Biochemist: The feature that stands out at this site is an arginine touched by five residues of the starting nanobody. The target is prefoldin subunit alpha from Thermoprotei, possibly one domain of it. Prefoldin is a chaperone that passes unfolded proteins to chaperonins.
Target sequence: MSKESREEKVAISLGELVARANQLRDYLTILSSQIDTYTSHINELQVTLNTLKNIPDEDVEGLIVLDRLNSAFIPVSISGGWLKTVIVNIGRNYYMKTDREKAVEIINKRLEALRRILNNLRNQYQNMLNEYNTIQQILASIYSQQVQKSSGTQGS
Starting nanobody: QVQLVESGGGLVQAGGSLRLSCAASRSTFSILLMGWYRQAPGKQRELVADILILGSADYADSVKGRFTIARDNAKNTAYLQMNSLKPEDTAVYYCNAFYKDPGYQDLWGQGTQVTVSS

Here is the predicted structure of the unmutated complex.
């Protein structure tokens, strides 16, 4: 009675642990992809922010590239007046013409919102990873005990 | 084994300043986030500040305006400047690096005591 009950309980518990571990692996894969995506968006906005903050408040001459392969360039002049005519995406493909200081503020607020999302995804990932690792340790312990019992019974 | 090497803690009077430093001893992977958590006796570990590779920083509300985090990617080192310190800031400060290899993982420092006397 007692021994059969334990074996049935272990088999049911083992099956449930394996199923949960597989589910957690799937969730971790999804969360990892989401973390990658939001990190890429945050990094792109950070580049924009750094550029806006660091372009000189003076006339600048330079080159504008026509493609991502640097195949051709056009010479350009940017007047110091650009500080009053920044066009910023404010969401859902709506754009606002504003000055540099307001554009920086808008981008910072978007960065703050994205950072909160990233922090939440990181917390979810860490919680699920901790549970996954705990389950793997339990499974390893169960297998060790089963192997030891089989070896002791059979090999002696 | 890759380790985070922490320095800069100690005892300081209220209103004073400290600068914490955290360097990865060796890095063969891209570190997404570097930052600090802190834990006071009998309390849970809490995020203080962290910073992404291109400089996006986040701060706990209790330290905003007083603490500044910065990152030197060439040295794999983060810095936490702590100004206007309060007795409530007394804790063990743990450096953290969040990285992907192959999945996302945390790397933790051994902890640095910061004590703020009134």
């Amino acid at each position: 009675m007692s021994k059969e009950s334990r074996e049935e309980k272990v088999a049911i518990s083992l099956g449930e642990l394996v199923a949960r571990a597989n589910q957690l692996r799937d969730y971790l894969t999804i969360l990892s992809s989401q973390i990658d995506t939001y990190t890429s968006h945050i990094n792109e906005l950070q580049v924009t922010l750094n550029t806006l903050k660091n372009i000189p408040d003076e006339d600048v001459e330079g080159l504008i590239v026509l493609d991502r392969l640097n195949s051709a360039f056009i010479p350009v002049s940017i007047s110091g007046g650009w500080l009053k005519t920044v066009i910023v995406n404010i969401g859902r493909n709506y754009y606002m013409k504003t000055d540099r200081e307001k554009a920086v503020e808008i981008i910072n607020k978007r960065l703050e919102a994205l950072r909160r999302i990233l922090n939440n995804l990181r917390n979810q990932y860490q919680n699920m990873l901790n549970e996954y690792n705990t389950i793997q340790q339990i499974l390893a312990s169960i297998y060790s005990q089963q192997v030891q019992k089989s070896s002791g019974t059979q090999g002696s | 084994q890759v380790q985070l090497v922490e320095s800069g803690g100690g005892l300081v009077q209220a209103g004073g300043s400290l600068r914490l430093s955290c360097a990865a001893s060796r890095s063969t992977f891209s570190i997404l986030l570097m930052g600090w958590y802190r834990q006071a006796p009998g309390k849970q570990r809490e995020l203080v500040a962290d910073i992404l590779i291109l400089g996006s920083a986040d701060y706990a509300d209790s330290v905003k305006g007083r603490f500044t985090i910065a990152r030197d990617n060439a040295k794999n080192t983060a810095y936490l400047q702590m100004n206007s310190l309060k007795p409530e800031d007394t804790a063990v400060y743990y450096c953290n690096a969040f990285y992907k290899d192959p999945g996302y993982q945390d790397l933790w420092g051994q902890g640095t005591q910061v004590t703020v006397s009134s």
Both chains are numbered sequentially, so the nanobody numbers follow no antibody scheme. What holds the two together at the start?

Structural biologist: Nothing here is measured; structures and outcomes alike are computed. That arginine is the target's Arg122, and the nanobody's Asp50 and Asp106 both form salt bridges with it. Asp50 also pairs with the target's Arg115. Elsewhere, the nanobody's Lys100 pairs with Asp36 of the target, Tyr104 sits against Ser32, Ile35 and Tyr125, and Leu52 covers Ile42, Arg115 and Leu118.

Biochemist: Start with D101P in CDR3. Would that design be a stronger or a weaker candidate for binding the target?

Structural biologist: Weaker, it seems from the predictions, so the starting design stays the reference. Neither Asp101 nor Pro101 holds a steady contact with the target. The one recorded loss is in CDR2, where the backbone of Ser56 no longer hydrogen-bonds to Gln46. Proline's rigidity may disturb the loop, but the contacts don't settle it.

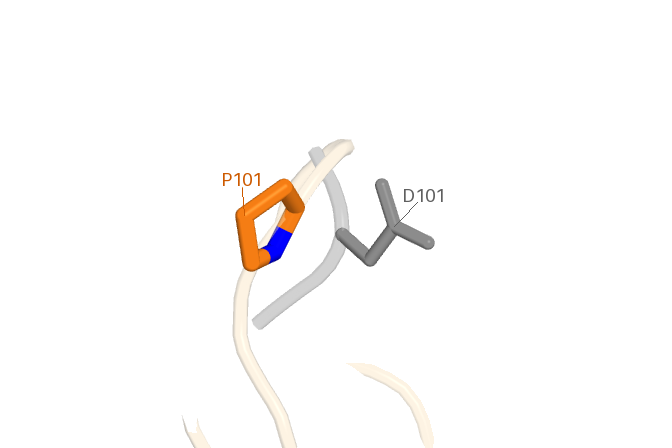
Close-up of D101P, with the old side chain gray and the new one orange; no target residue is close enough to be drawn in blue. Throughout, dashed lines are the polar contacts of just the one model drawn; the text goes by what most predictions agree on, which may be fewer bonds.

Biochemist: Next, I53N in CDR2. Can it out-bind the reference?

Structural biologist: Yes, it's predicted to, and it becomes the new reference. Ile53 only grazes the target's Asn43, while Asn53 hydrogen-bonds to it. A polar side chain probably suits this polar neighbor better than a greasy one. Phe98 in CDR3 also gains contact with Ile35 of the target.

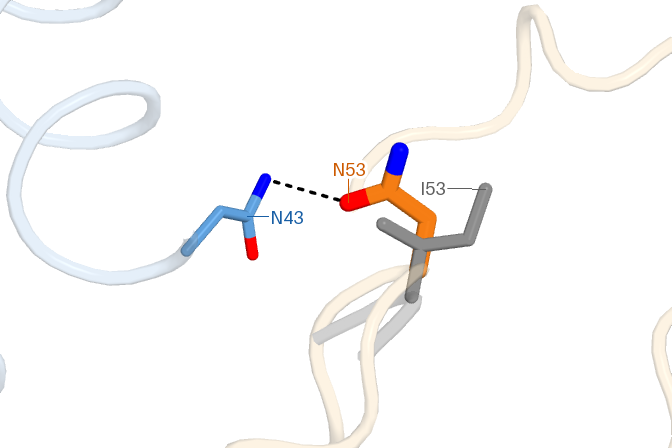
Close-up of I53N beside the target's Asn43.

Biochemist: Now N53L together with D101S. Real talk, is that pair bad news for binding?

Structural biologist: Yes, predicted binding suffers, and the reference stays put. Leu53 loses the hydrogen bond to Asn43 and finds no steady contact instead, plausibly because it has no polar group to offer. Residue 101 touches nothing before or after. That points toward position 53, though the two mutations aren't separated.

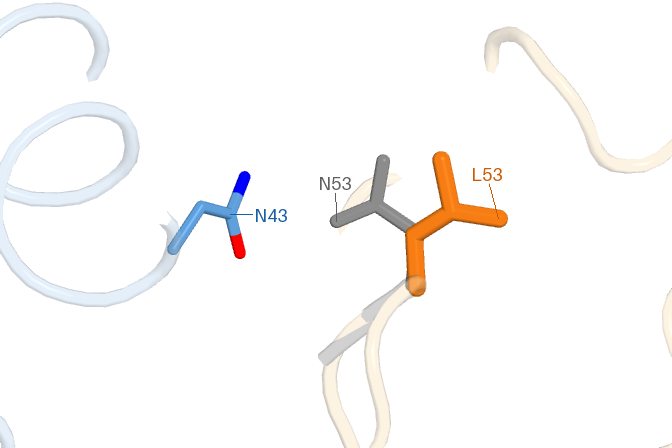
Close-up of N53L, with the target's Asn43 drawn.

Biochemist: D50Y, also in CDR2. Stronger or weaker candidate?

Structural biologist: Much weaker, it seems from the modelling, and it is not kept. Asp50 bridges Arg115 and Arg122 on the target; Tyr50 merely rests against Arg115. Losing a negative charge between two positive ones is the likely reason. Leu52 also loses its contact with Arg115, as does the backbone hydrogen bond from Ser56.

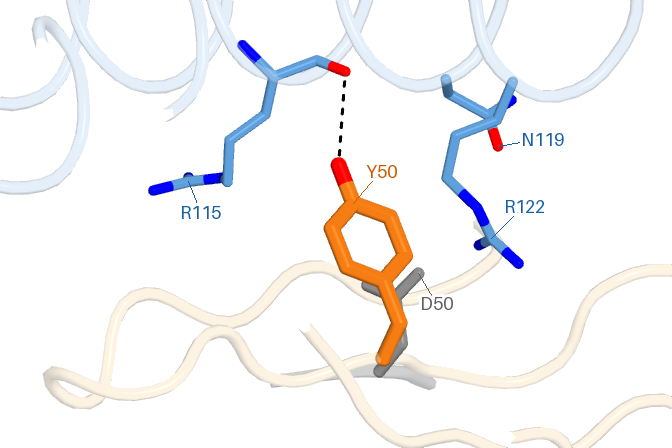
Close-up of D50Y, with the target's Arg115, Asn119 and Arg122 drawn.

Biochemist: Can G103L, in CDR3, out-bind the reference?

Structural biologist: No, it's predicted to fall short, and the reference is unchanged. Gly103 makes only a slight contact with the target's Tyr125. Leu103 lies against His41 and hydrogen-bonds to Arg110 through its backbone, but in a different pose of the whole nanobody. Leucine's bulk may not fit where glycine sat.

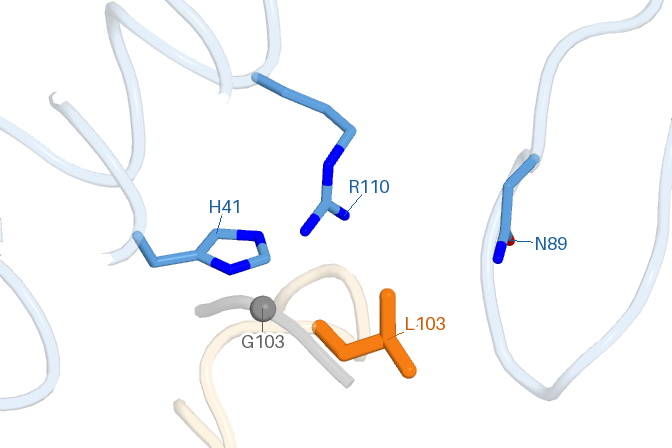
Close-up of G103L, with the old binder laid onto the new pose and the target's His41, Asn89 and Arg110 drawn.

Biochemist: Four at once: L52F and G55N in CDR2, N96S and G103E in CDR3. Bad news for binding?

Structural biologist: Yes, very bad news as predicted, and none is carried forward. The model can't settle on how this design docks, so there are no new contacts to read. In the reference, Leu52 covers Ile42, Arg115 and Leu118, Asn96 hydrogen-bonds to Arg122, and the two glycines touch the target only lightly. Which mutation does the damage can't be told.

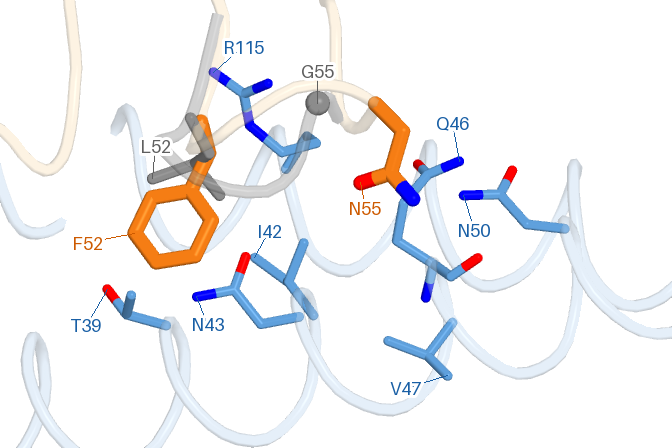
Close-up of L52F and G55N, with the variant laid onto the earlier design's pose and the target's Thr39, Ile42, Asn43, Gln46, Val47, Asn50 and Arg115 drawn.

Biochemist: L52M with S56N, both in CDR2. Stronger or weaker?

Structural biologist: Stronger, it seems from the predictions, and the pair becomes the new reference. Met52 keeps Leu52's contacts and adds Thr39. Ser56 hydrogen-bonds only to Arg115, through both side chain and backbone. Asn56 uses its side chain to reach Gln46 as well as Arg115, and touches Ile42. Its greater length probably helps, but the two mutations share the credit. Phe98 loses its contact with Ile35, evidently a tolerable cost.

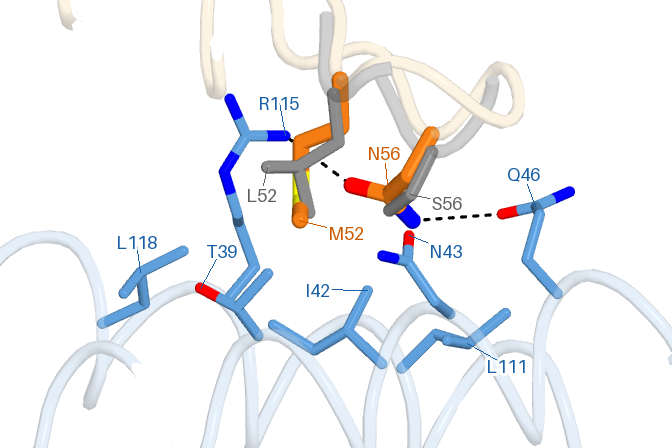
Close-up of L52M and S56N, with the target's Thr39, Ile42, Asn43, Gln46, Leu111, Arg115 and Leu118 drawn.

Biochemist: Can D58E, at the end of CDR2, out-bind the reference?

Structural biologist: No, it's predicted to tie, so Asp58 stays for now. Both acids hydrogen-bond to the target's Asn119, and the longer Glu58 also lies along Arg115. Against that, Asp50 loses its salt bridge with Arg122 while keeping the one with Arg115. The gain and loss may offset each other.

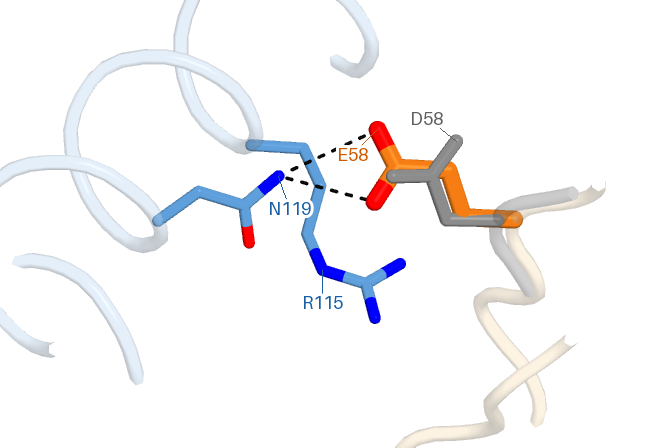
Close-up of D58E, with the target's Arg115 and Asn119 drawn.

Biochemist: L33V in CDR1. Is that bad news?

Structural biologist: It's neutral news in the predictions, and the reference keeps Leu33. Leu33 rests on Arg122, whereas the smaller Val33 makes only faint contact with Arg115 and Arg122. Asn56 gains packing and a backbone hydrogen bond with Arg115, but Asp106 loses a hydrogen bond to Gln126. Those shifts may roughly cancel.

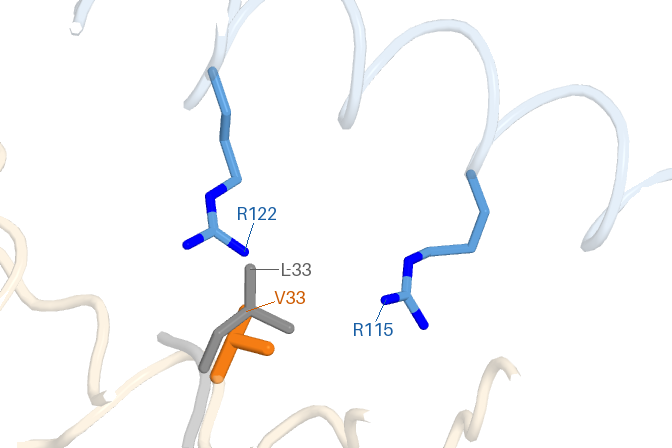
Close-up of L33V, with the target's Arg115 and Arg122 drawn.

Biochemist: Now N53Q, L54Q and D58E in CDR2, plus D101S in CDR3. Stronger or weaker candidate?

Structural biologist: Stronger, it seems from the modelling, and all four enter the new reference. Gln53 keeps the hydrogen bond to Asn43 and adds packing there. Leu54 rests on Asn43 and Gln46; Gln54 does too, while reaching Val47 and hydrogen-bonding to Asn43 and Asn50 through its backbone. Glu58 again spans Arg115 and Asn119, and Asp50 again loses Arg122. Ser101 touches nothing. Polar glutamines plausibly suit this polar patch, but the group is never split, so no single mutation earns the credit.

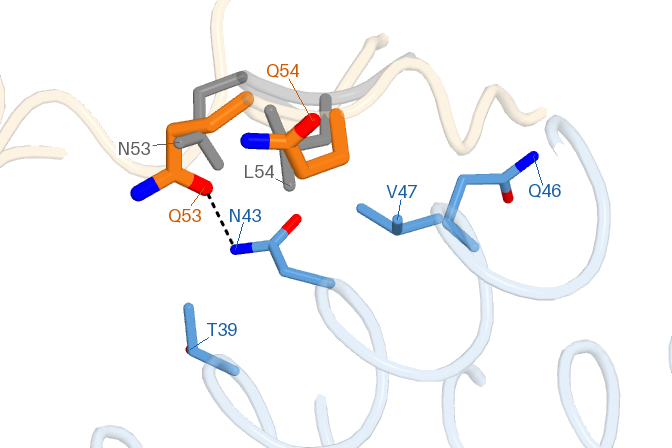
Close-up of L54Q and N53Q, with the target's Thr39, Asn43, Gln46 and Val47 drawn.

Biochemist: Can F98N, in CDR3, out-bind that reference?

Structural biologist: No, it's predicted to fall far short, and Phe98 stays. Phe98 lies against Ile35 and Arg122 of the target. With Asn98, the model finds no dependable docking. The smaller, polar side chain probably can't replace the aromatic ring's broad contact.

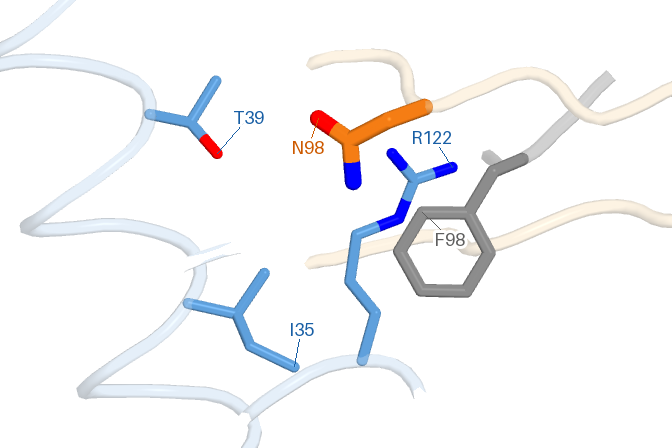
Close-up of F98N, with the target's Ile35, Thr39 and Arg122 drawn.

Biochemist: A57G with E58L. Bad news for binding?

Structural biologist: Yes, predicted binding suffers, and the reference holds. Leu58 still lies on Arg115 and reaches Arg116, but Glu58's hydrogen bond to Asn119 is gone, as is its negative charge beside Arg115. Ala57's slight touch on Arg115 disappears too. Gln53 loses Asn43 and Leu33 loses Arg122, despite new contacts from Tyr37 to Arg122. The lost acid is a likely contributor, not a proven one.

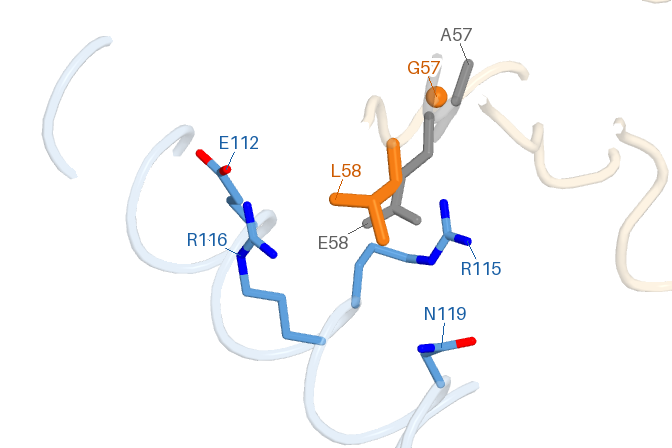
Close-up of E58L and A57G, with the target's Glu112, Arg115, Arg116 and Asn119 drawn.

Biochemist: L33S, D50N, E58D and F98Y together. Stronger or weaker?

Structural biologist: Far weaker, it seems from the predictions, and the reference is unchanged. No reliable docked arrangement emerges. The set removes Asp50's charge, which faces Arg115, and alters Phe98, which touches Ile35 and Arg122. Either could matter, but the blame can't be divided.

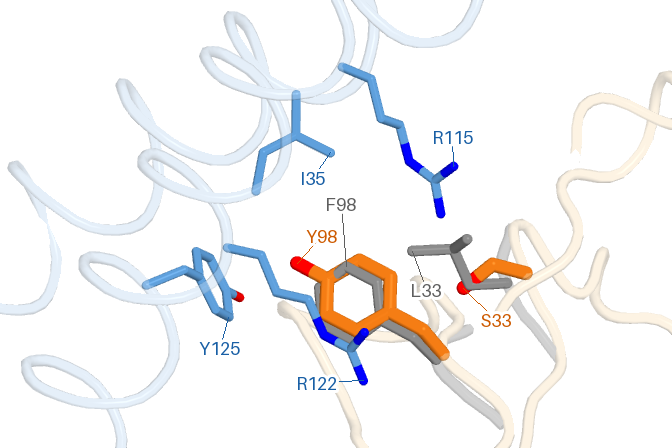
Close-up of F98Y and L33S, with the variant laid onto the earlier design's pose and the target's Ile35, Arg115, Arg122 and Tyr125 drawn.

Biochemist: Can Y104F, in CDR3, out-bind the reference?

Structural biologist: No, the prediction is a tie, and Tyr104 stays. Phe104 loses the side-chain hydrogen bond to Asp36 but keeps the contacts with Ser32, Ile35, Asp36 and Tyr125, plus the backbone hydrogen bond to Tyr125. The aromatic ring seems to matter more here than the hydroxyl.

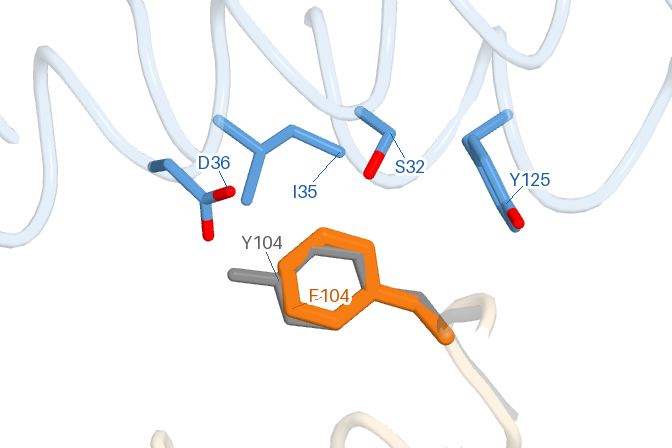
Close-up of Y104F, with the target's Ser32, Ile35, Asp36 and Tyr125 drawn.

Biochemist: L33A, D50E, F98W and K100S. Bad news?

Structural biologist: Yes, severely so in the predictions, and none is kept. Again the model offers no trustworthy pose. K100S removes the positive charge that pairs with the target's Asp36, a plausible part of the trouble, but three other contact residues change with it.

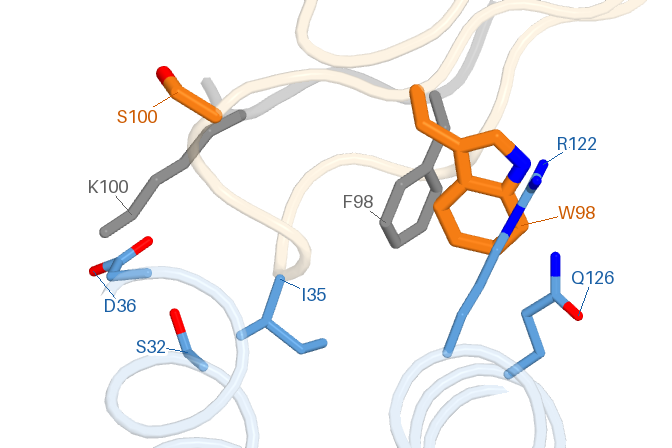
Close-up of F98W and K100S, with the variant laid onto the earlier design's pose and the target's Ser32, Ile35, Asp36, Arg122 and Gln126 drawn.

Biochemist: And N56V in CDR2. Stronger or weaker candidate?

Structural biologist: Far weaker, it seems from the modelling, so the reference stands. Val56 still touches Ile42 and Arg115 but loses Asn56's hydrogen bonds to Gln46 and Arg115, which a hydrocarbon side chain can't make. Gln53 and Gln54 also lose hydrogen bonds to Asn43. Asp50 regains Arg122, yet that doesn't rescue the design.

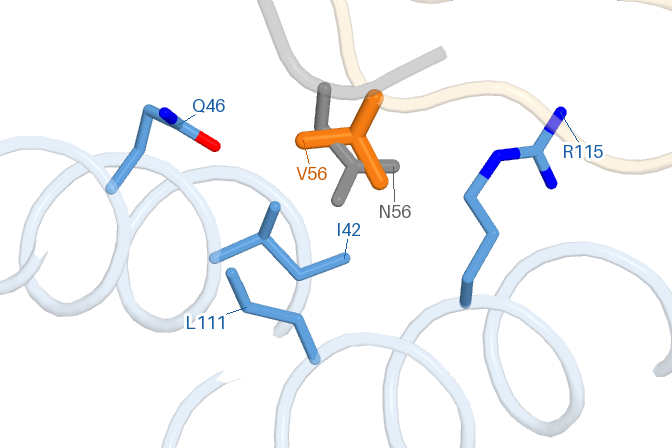
Close-up of N56V, with the target's Ile42, Gln46, Leu111 and Arg115 drawn.

Biochemist: Which design ends up best?

Structural biologist: The reference that gained N53Q, L54Q, D58E and D101S. Relative to the start it carries L52M, I53Q, L54Q, S56N, D58E and D101S, and it is predicted to be far better.
Best design: QVQLVESGGGLVQAGGSLRLSCAASRSTFSILLMGWYRQAPGKQRELVADIMQQGNAEYADSVKGRFTIARDNAKNTAYLQMNSLKPEDTAVYYCNAFYKSPGYQDLWGQGTQVTVSS

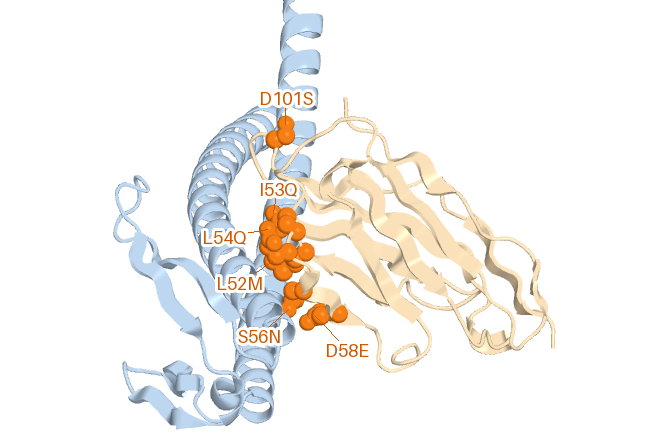
The whole final complex, with the target pale blue, the binder pale orange and the side chains that differ from the start shown as orange spheres.

Biochemist: So what does this target want from a binder?

Structural biologist: The predictions favor charge placed against charge. Keep Asp50 facing Arg115; tyrosine there is strongly disfavored, while asparagine and glutamate appear only in failed groups. Asp106 on Arg122 and Lys100 on Asp36 look worth keeping, though Asp106 is never varied and Lys100 never alone.

In CDR2, polar side chains suit positions 53 and 56, near Asn43, Gln46 and Arg115. Avoid valine at 56, and be wary of leucine at 53. Gln54 and Met52 sit in improved designs, but only alongside other changes. At 58, aspartate and glutamate look interchangeable by themselves; leucine is doubtful.

In CDR3, keep Phe98, since asparagine there is strongly disfavored, and tyrosine and tryptophan are untested alone. Position 104 wants an aromatic ring, with or without the hydroxyl. Keep Gly103 rather than leucine, and avoid proline at 101, even though that residue touches nothing. In CDR1, leucine and valine serve equally at 33.